# Nanobody substitutions against the HTH-type transcriptional activator HxlR

Target, bacterial HxlR: MDKYCQLAQIGYQKFEKVVDILGGKWKLRILYFLGLHRVLRYSELKKLLTPITHKMLSMQLRELEHSGIIIRTEYPQVPPKVEYSISPKGKALMPIFEEMANWIVTYESENQ

Starting nanobody (numbered sequentially, without an antibody scheme): EVQLVESGGGLVQAGGSLRLSCVASGITSNLDFMAWYRQPPGNERDWVATIHNDAEIYADSVKGRFTVSRDNAKNTLYLQMNSLEPEDTATYYCWDPLRNIWGQGTLVTVSS

This is the structural model for those sequences.
């Protein structure tokens, strides 16, 4: 068996799940800013991610929360305070993101 | 080589104001993504403020009292600190997230 068949042995379903959880234009950008700032409110994420629409940001956050990657915390006050943070499951992705950054440094550093 | 040099720290009485500067050398473009952090004595670095394009966000502890700004003609990032409290005592650092470069820090001491 070719050594490249290691991906086939992992199974397409697992790779498809990664795409479903983290794919798209905005989710990794959201995780970056949440990692950098630890906790952010909706309005702060909206500002940092301009030109994202309200509809798109709300959808992305709901999907990340549903996947267990971020935590949404609502405080009962007036006006209501809603905060977002990375969950323990989401924090487990950080070493993976570091390896992705290392890959960029290896193959894209000469493009400066 | 990119370098960041903070200045403007010093001793100030509670209720006072101080403006910190961070001069960036070796940068060929605007300061579109920069941050301020602070390290209180004996503690970890805490996030203070971020400027990203037209967005400015602040830690809750400084919101309404501190203002981040930049002057791209001078390659300088500013932190205007008003209504200073003893809890603001820290070494303040500017950070360039794109290059992962920190300044040397400038000490701010707020006396009661």
């Amino acid at each position: 068996m070719d050594k490249y068949c290691q991906l086939a042995q992992i199974g397409y379903q697992k790779f498809e799940k990664v795409v479903d959880i983290l794919g798209g234009k905005w989710k990794l950008r959201i995780l970056y800013f949440l990692g950098l700032h630890r906790v952010l409110r909706y309005s702060e994420l909206k500002k940092l991610l301009t030109p994202i629409t309200h509809k798109m940001l709300s959808m992305q956050l709901r999907e990340l929360e549903h996947s267990g990657i971020i935590i949404r915390t609502e405080y009962p006050q007036v006006p209501p305070k809603v905060e977002y943070s990375i969950s323990p499951k989401g924090k487990a992705l950080m070493p993976i993101f570091e390896e992705m950054a290392n890959w960029i440094v290896t193959y894209e550093s000469e493009n400066q | 080589e990119v370098q960041l040099v903070e200045s403007g720290g010093g001793l100030v009485q509670a209720g006072g104001s101080l403006r910190l500067s961070c001069v960036a050398s070796g940068i060929t473009s605007n300061l579109d993504f920069m941050a301020w952090y602070r390290q209180p004595p004996g503690n970890e670095r805490d996030w203070v403020a971020t400027i990203h394009n037209d967005a400015e966000i602040y830690a809750d502890s400084v919101k309404g009292r501190f203002t981040v700004s930049r002057d791209n003609a001078k390659n300088t990032l500013y932190l205007q600190m008003n209504s200073l409290e003893p809890e603001d005592t820290a070494t303040y650092y500017c950070w360039d997230p794109l290059r992962n470069i920190w300044g040397q820090g400038t000490l701010v001491t707020v006396s009661s």

All structures were generated by a model, and the effects on binding were predicted from them, not measured.

## Mutant 1: A55P, Y58D

A55P with Y58D ranked far worse than the starting design, which remained the reference. In CDR2, A55 had rested against target K47, and Y58 had grazed target E44. The mutant could not be placed reliably. Proline may have strained the loop, or aspartate may have repelled E44.

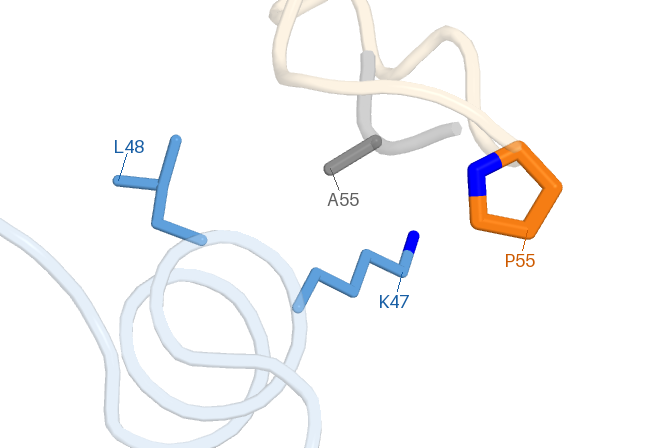
A55P near target K47 and L48, overlaid on the reference pose, with the old side chain gray, the new one orange and target residues blue. In every panel, a dashed line is a polar contact in that particular model; the text counts only contacts that most of the models share.

## Mutant 2: F33Y, H52L

Predicted binding was reduced by F33Y and H52L. The binder's F33, in CDR1, had lain against target Y32, F33 and L36. H52, in CDR2, had touched target F33 and hydrogen-bonded to the backbone of target L48. Leucine's side chain cannot make that bond, but without a dependable pose neither substitution could be singled out.

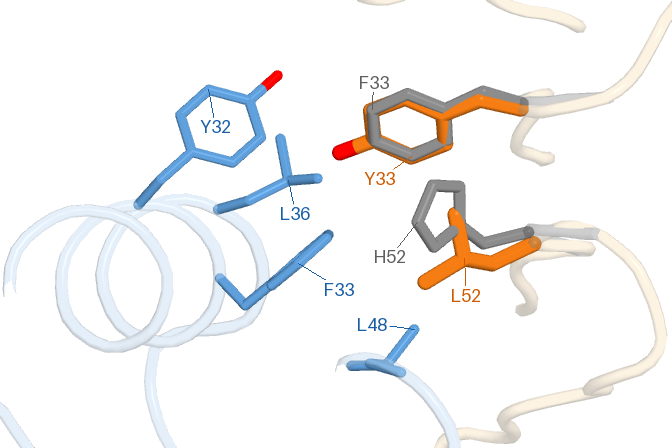
F33Y and H52L overlaid on the reference pose, with target Y32, F33, L36 and L48.

## Mutant 3: F33M, I57M

The calculation strongly disfavored F33M with I57M and found no convincing pose. Besides removing the CDR1 ring, the pair replaced I57, a CDR2 residue nestled against target H37, E44 and L48. Flexible methionine may have fitted there less well than branched isoleucine.

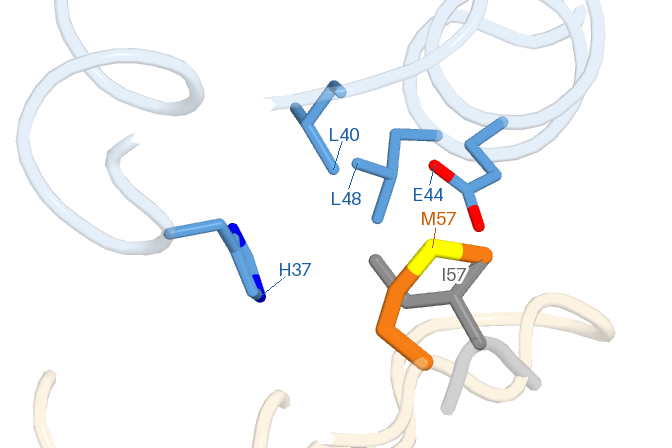
I57M among target H37, L40, E44 and L48.

## Mutant 4: F33M, A55Q

F33M with A55Q left predicted binding about unchanged and was not kept. M33 retained target Y32 and F33 but lost L36. Q55 met target K47 as alanine had, and binder I57 now reached that lysine too. Methionine was tolerable at 33 here, which made I57M the likelier problem in mutant 3.

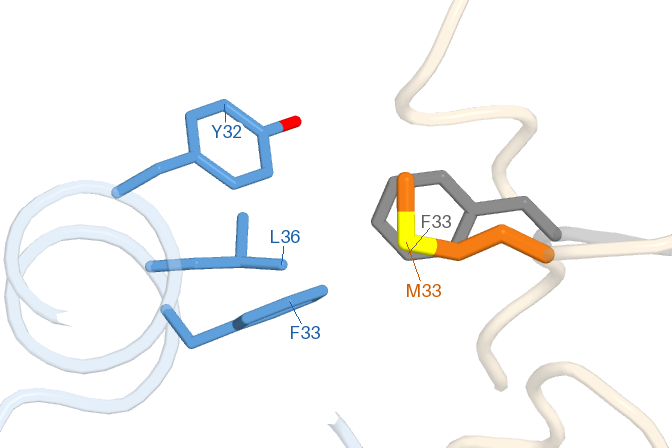
F33M beside target Y32, F33 and L36.

## Mutant 5: E56W, I57N

E56W and I57N were predicted to diminish binding greatly, and the pose became uncertain. E56, in CDR2, had only brushed target K47. Polar asparagine at 57 probably made a poor partner for target L48, although the bulky tryptophan could also have contributed.

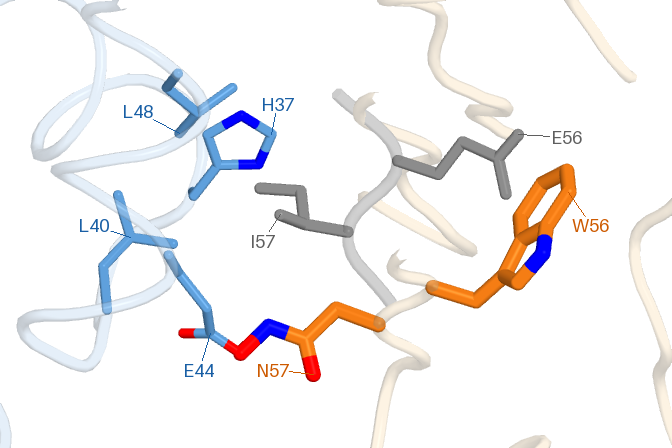
I57N and E56W, with target H37, L40, E44 and L48.

## Mutant 6: I57H

On its own, I57H ranked far worse. Isoleucine's contacts with target H37, E44 and L48 gave way to an unresolved pose. A flat, polar ring apparently could not stand in for a compact aliphatic side chain.

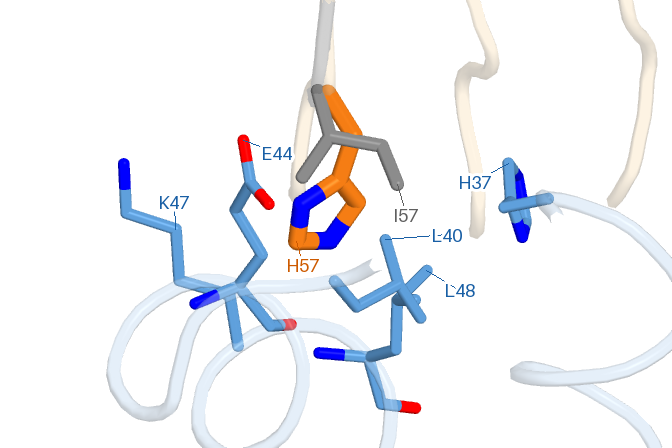
I57H overlaid on the reference pose, among target H37, L40, E44, K47 and L48.

## Mutant 7: H52L, A55W

With H52L and A55W, the nanobody was much less likely to bind, by the model. As in mutant 2, leucine removed the group that bonded to the target's L48 backbone, while tryptophan may have crowded target K47. No trustworthy pose emerged to test either idea.

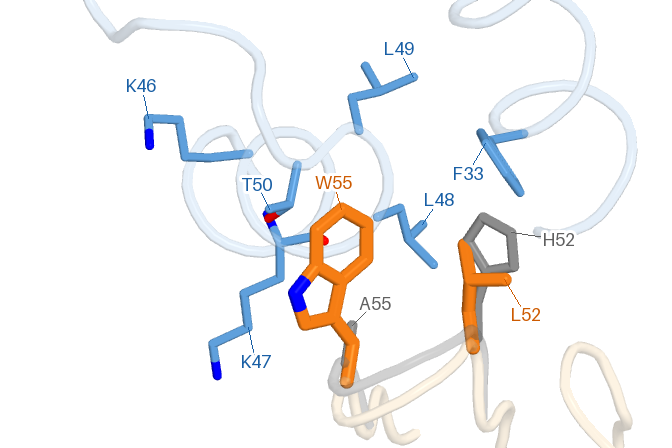
A55W and H52L overlaid on the reference pose, near target F33 and the stretch from K46 to T50.

## Mutant 8: T50I, I57L

Predicted binding fell sharply with T50I and I57L, and the model did not settle on a pose. The binder's T50, in CDR2, had both touched and hydrogen-bonded to target H37. Isoleucine lacks the necessary hydroxyl, and leucine shifted the branch point at 57; either could have mattered.

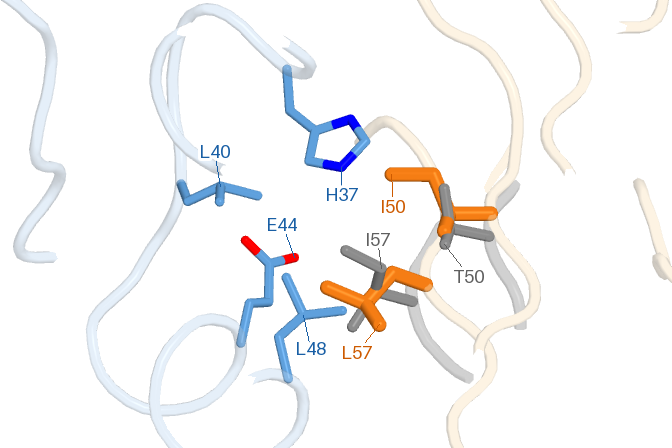
I57L and T50I, with target H37, L40, E44 and L48.

## Mutant 9: T50R

T50R alone was heavily disfavored by the calculation, with no reliable placement. Arginine can donate hydrogen bonds, but it is much longer than threonine and charged. Together with mutant 8, this suggested that target H37 suited a small hydroxyl-bearing partner.

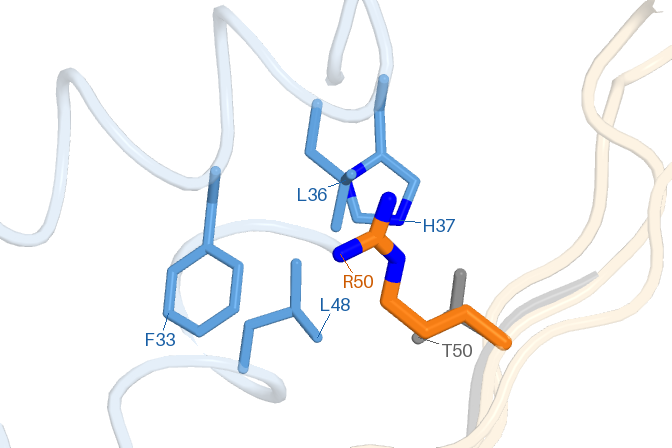
T50R overlaid on the reference pose, near target F33, L36, H37 and L48.

## Mutant 10: E56Y

E56Y ranked about level with the reference, which stayed in place. Glutamate had scarcely reached target K47, and tyrosine made no lasting contact. This tolerance of an aromatic residue pointed toward I57N as the main cost in mutant 5.

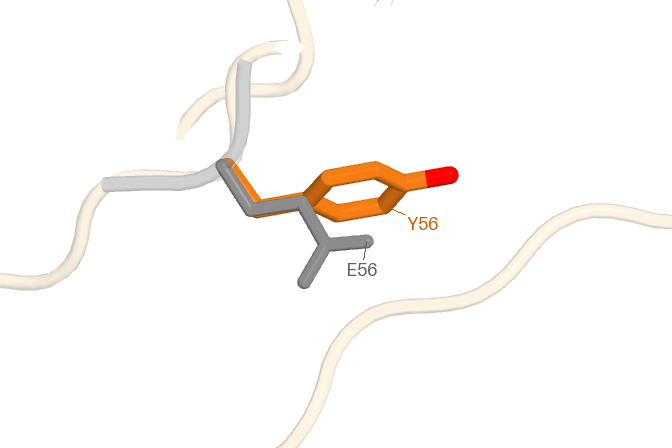
E56Y, with no target residue close enough to be drawn.

## Mutant 11: E56I, P97D

E56I with P97D was predicted to boost binding and became the reference. I56 had no persistent target contact. In CDR3, P97 had only skimmed target Y32, whereas D97 lay against it and formed a hydrogen bond, as a carboxylate can with a tyrosine hydroxyl. That plausibly explained the gain, though P97D was not tested alone. Meanwhile, binder F33 lost its hold on target Y32 and F33, and H52 lost its bond to the target's L48 backbone.

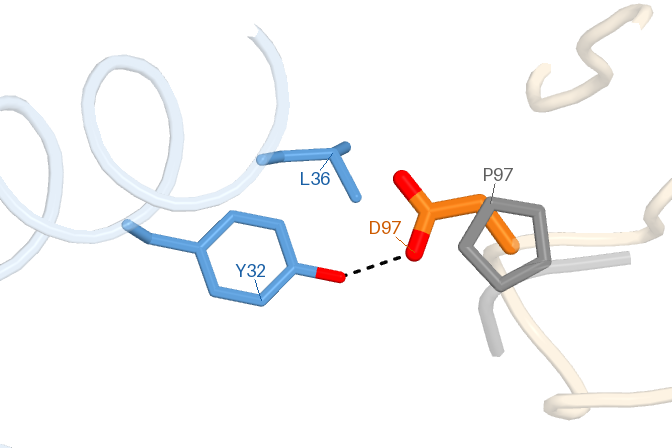
P97D beside target Y32 and L36.

## Mutant 12: H52V, I57V

H52V and I57V ranked worse than the new reference. V52 touched target F33 and L48, as histidine had, but the shorter V57 lost target H37 while keeping E44 and L48. Elsewhere, binder D97 no longer lay against target Y32, and framework D60 approached the like-charged target E44. These changes together may have accounted for the decline.

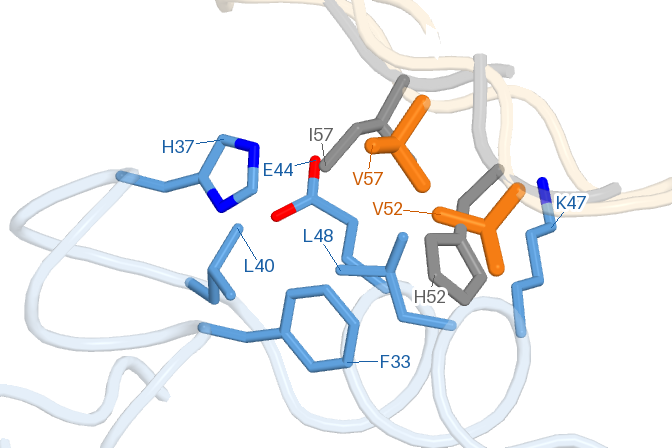
I57V and H52V, with target F33, H37, L40, E44, K47 and L48.

## Mutant 13: H52S, A55D

The pair H52S and A55D greatly reduced predicted binding and left the pose in doubt. H52 had covered target F33 and L48, and A55 had sat against target K47 and L48. Serine may have been too small, and aspartate's charge unwelcome beside the leucine despite the nearby lysine.

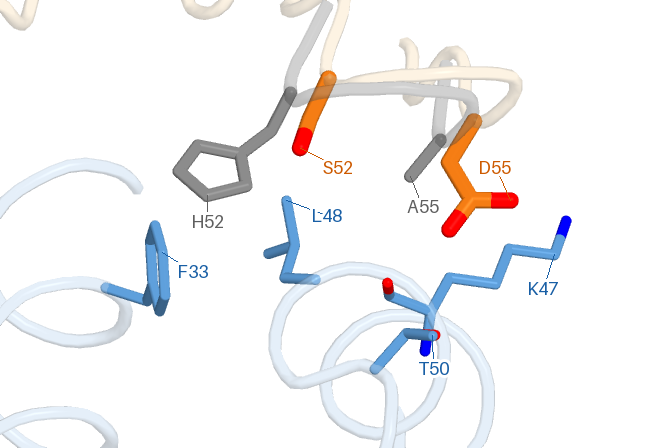
A55D and H52S overlaid on the reference pose, near target F33, K47, L48 and T50.

## Mutant 14: I57Y

I57Y made binding far less likely, by the model. As with histidine, no credible pose was found. The space bounded by target H37, E44 and L48 seemed shaped for isoleucine and ill-suited to a ring.

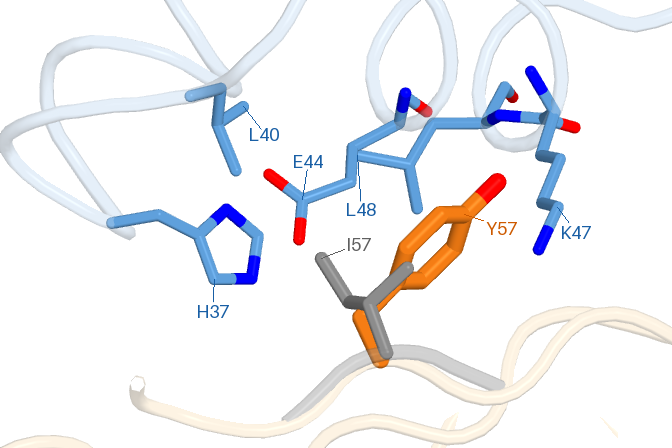
I57Y overlaid on the reference pose, among target H37, L40, E44, K47 and L48.

## Mutant 15: F33L, H52R

Predicted binding improved with F33L and H52R, and both were carried forward. The binder's F33 no longer had a stable contact, but L33 reached target F33. R52 stayed against target L48 and restored the hydrogen bond to its backbone, a natural role for a long donor side chain. Position 52 gave up target F33, and D97 lost its close fit against target Y32. The benefit could not be divided between the substitutions.

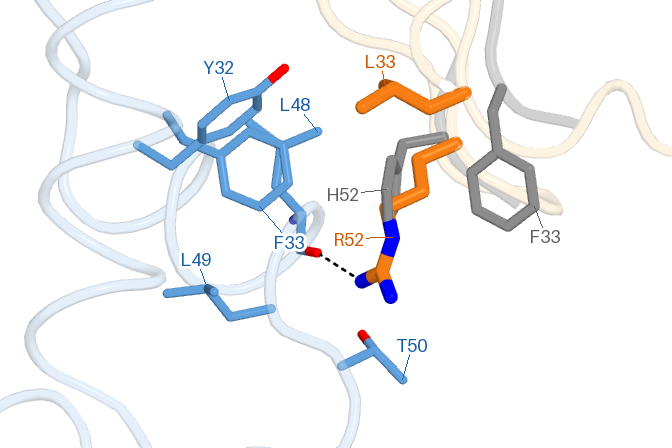
H52R and F33L, with target Y32, F33, L48, L49 and T50.

## Mutant 16: L98N

The calculation favored L98N, making it the reference. Neither leucine nor asparagine at this CDR3 position held a consistent target contact. However, neighboring D97 settled back against target Y32, and binder I57 gained target K47. The effect may have been indirect, through loop shape, but the contacts did not establish a cause.

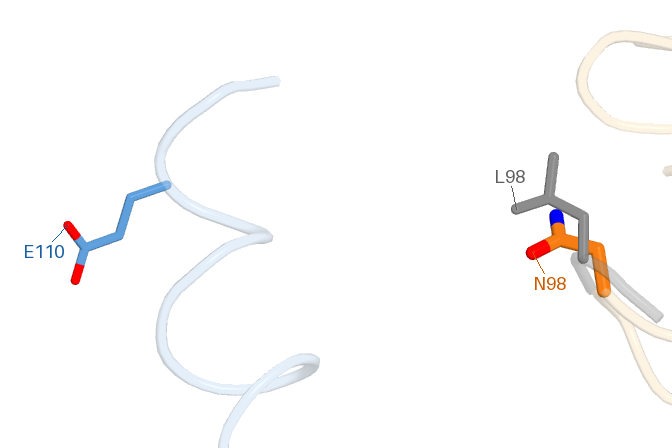
L98N, with target E110.

## Mutant 17: R52H, I57V

R52H with I57V ranked far worse. R52 had by now been touching both target F33 and L48; histidine kept F33 and the L48 backbone bond but no longer lay against L48. V57 again lost target H37, while retaining E44, K47 and L48. Both side chains were shorter, and the thinner contact probably explained the drop.

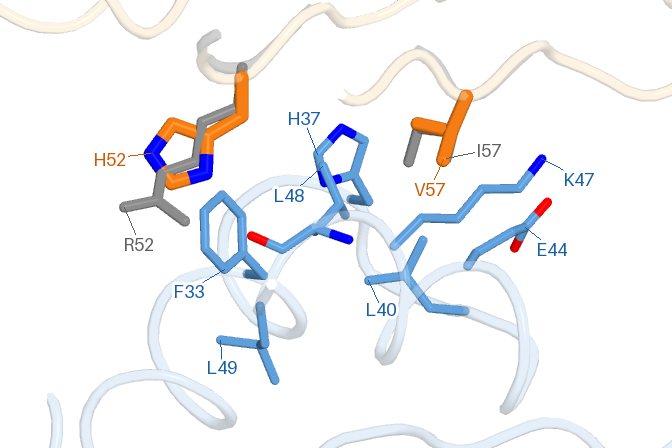
I57V and R52H, with target F33, H37, L40, E44, K47, L48 and L49.

## Mutant 18: L33V, T50A

L33V and T50A were predicted to diminish binding severely, and no firm pose was obtained. Valine shortened the side chain that had reached target F33, and alanine removed the hydroxyl that had bonded to target H37. The latter fitted the earlier results at binder position 50, but was not isolated.

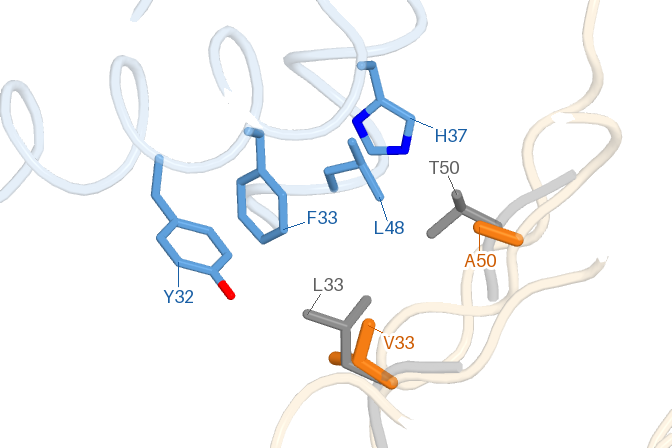
T50A and L33V overlaid on the reference pose, near target Y32, F33, H37 and L48.

## Final design

Mutant 16 was the best overall, carrying F33L, H52R, E56I, P97D and L98N. It ranked far better than the start, although confidence in its predicted interface was only moderate.

Final sequence: EVQLVESGGGLVQAGGSLRLSCVASGITSNLDLMAWYRQPPGNERDWVATIRNDAIIYADSVKGRFTVSRDNAKNTLYLQMNSLEPEDTATYYCWDDNRNIWGQGTLVTVSS

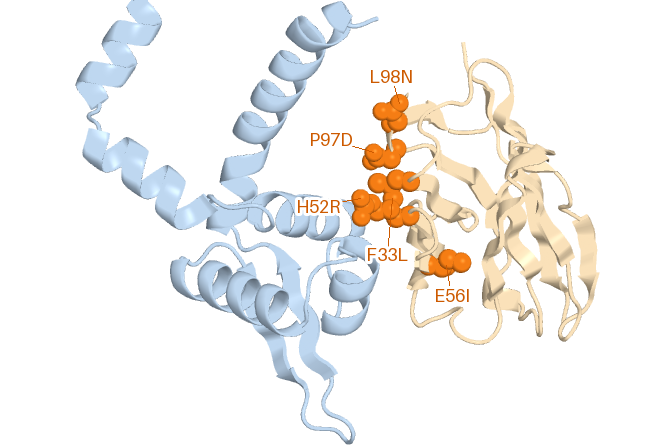
The final complex, with the target pale blue, the binder pale orange and side chains that differ from the start as orange spheres.

## What HxlR wanted from a binder

The predictions favored a closely fitted CDR2 against the target's helical surface. Binder position 57 suited isoleucine, spanning target H37, E44, K47 and L48. Position 50 suited threonine, hydrogen-bonded to target H37. Every mutant that changed either ranked lower, although only I57H, I57Y and T50R were tested alone. At 52, arginine offered both reach and a donor for the target's L48 backbone.

Around this core, the favored design placed L33 against target F33 and used D97 to hydrogen-bond to target Y32. Its W47 on target H37, W95 on target L36 and D60 salt bridge to target R41 persisted from the start but were never varied. Like charges also remained close, with binder D60 near target E44 and binder K63 near target R41. Position 56 appeared permissive, and asparagine was preferred to leucine at 98 without a steady contact.

The calculations argued against rings or shortening at 57 and against replacing the threonine at 50. With less certainty, since these came only in pairs, they also disfavored leucine, valine or serine at 52 and proline, tryptophan or aspartate at 55.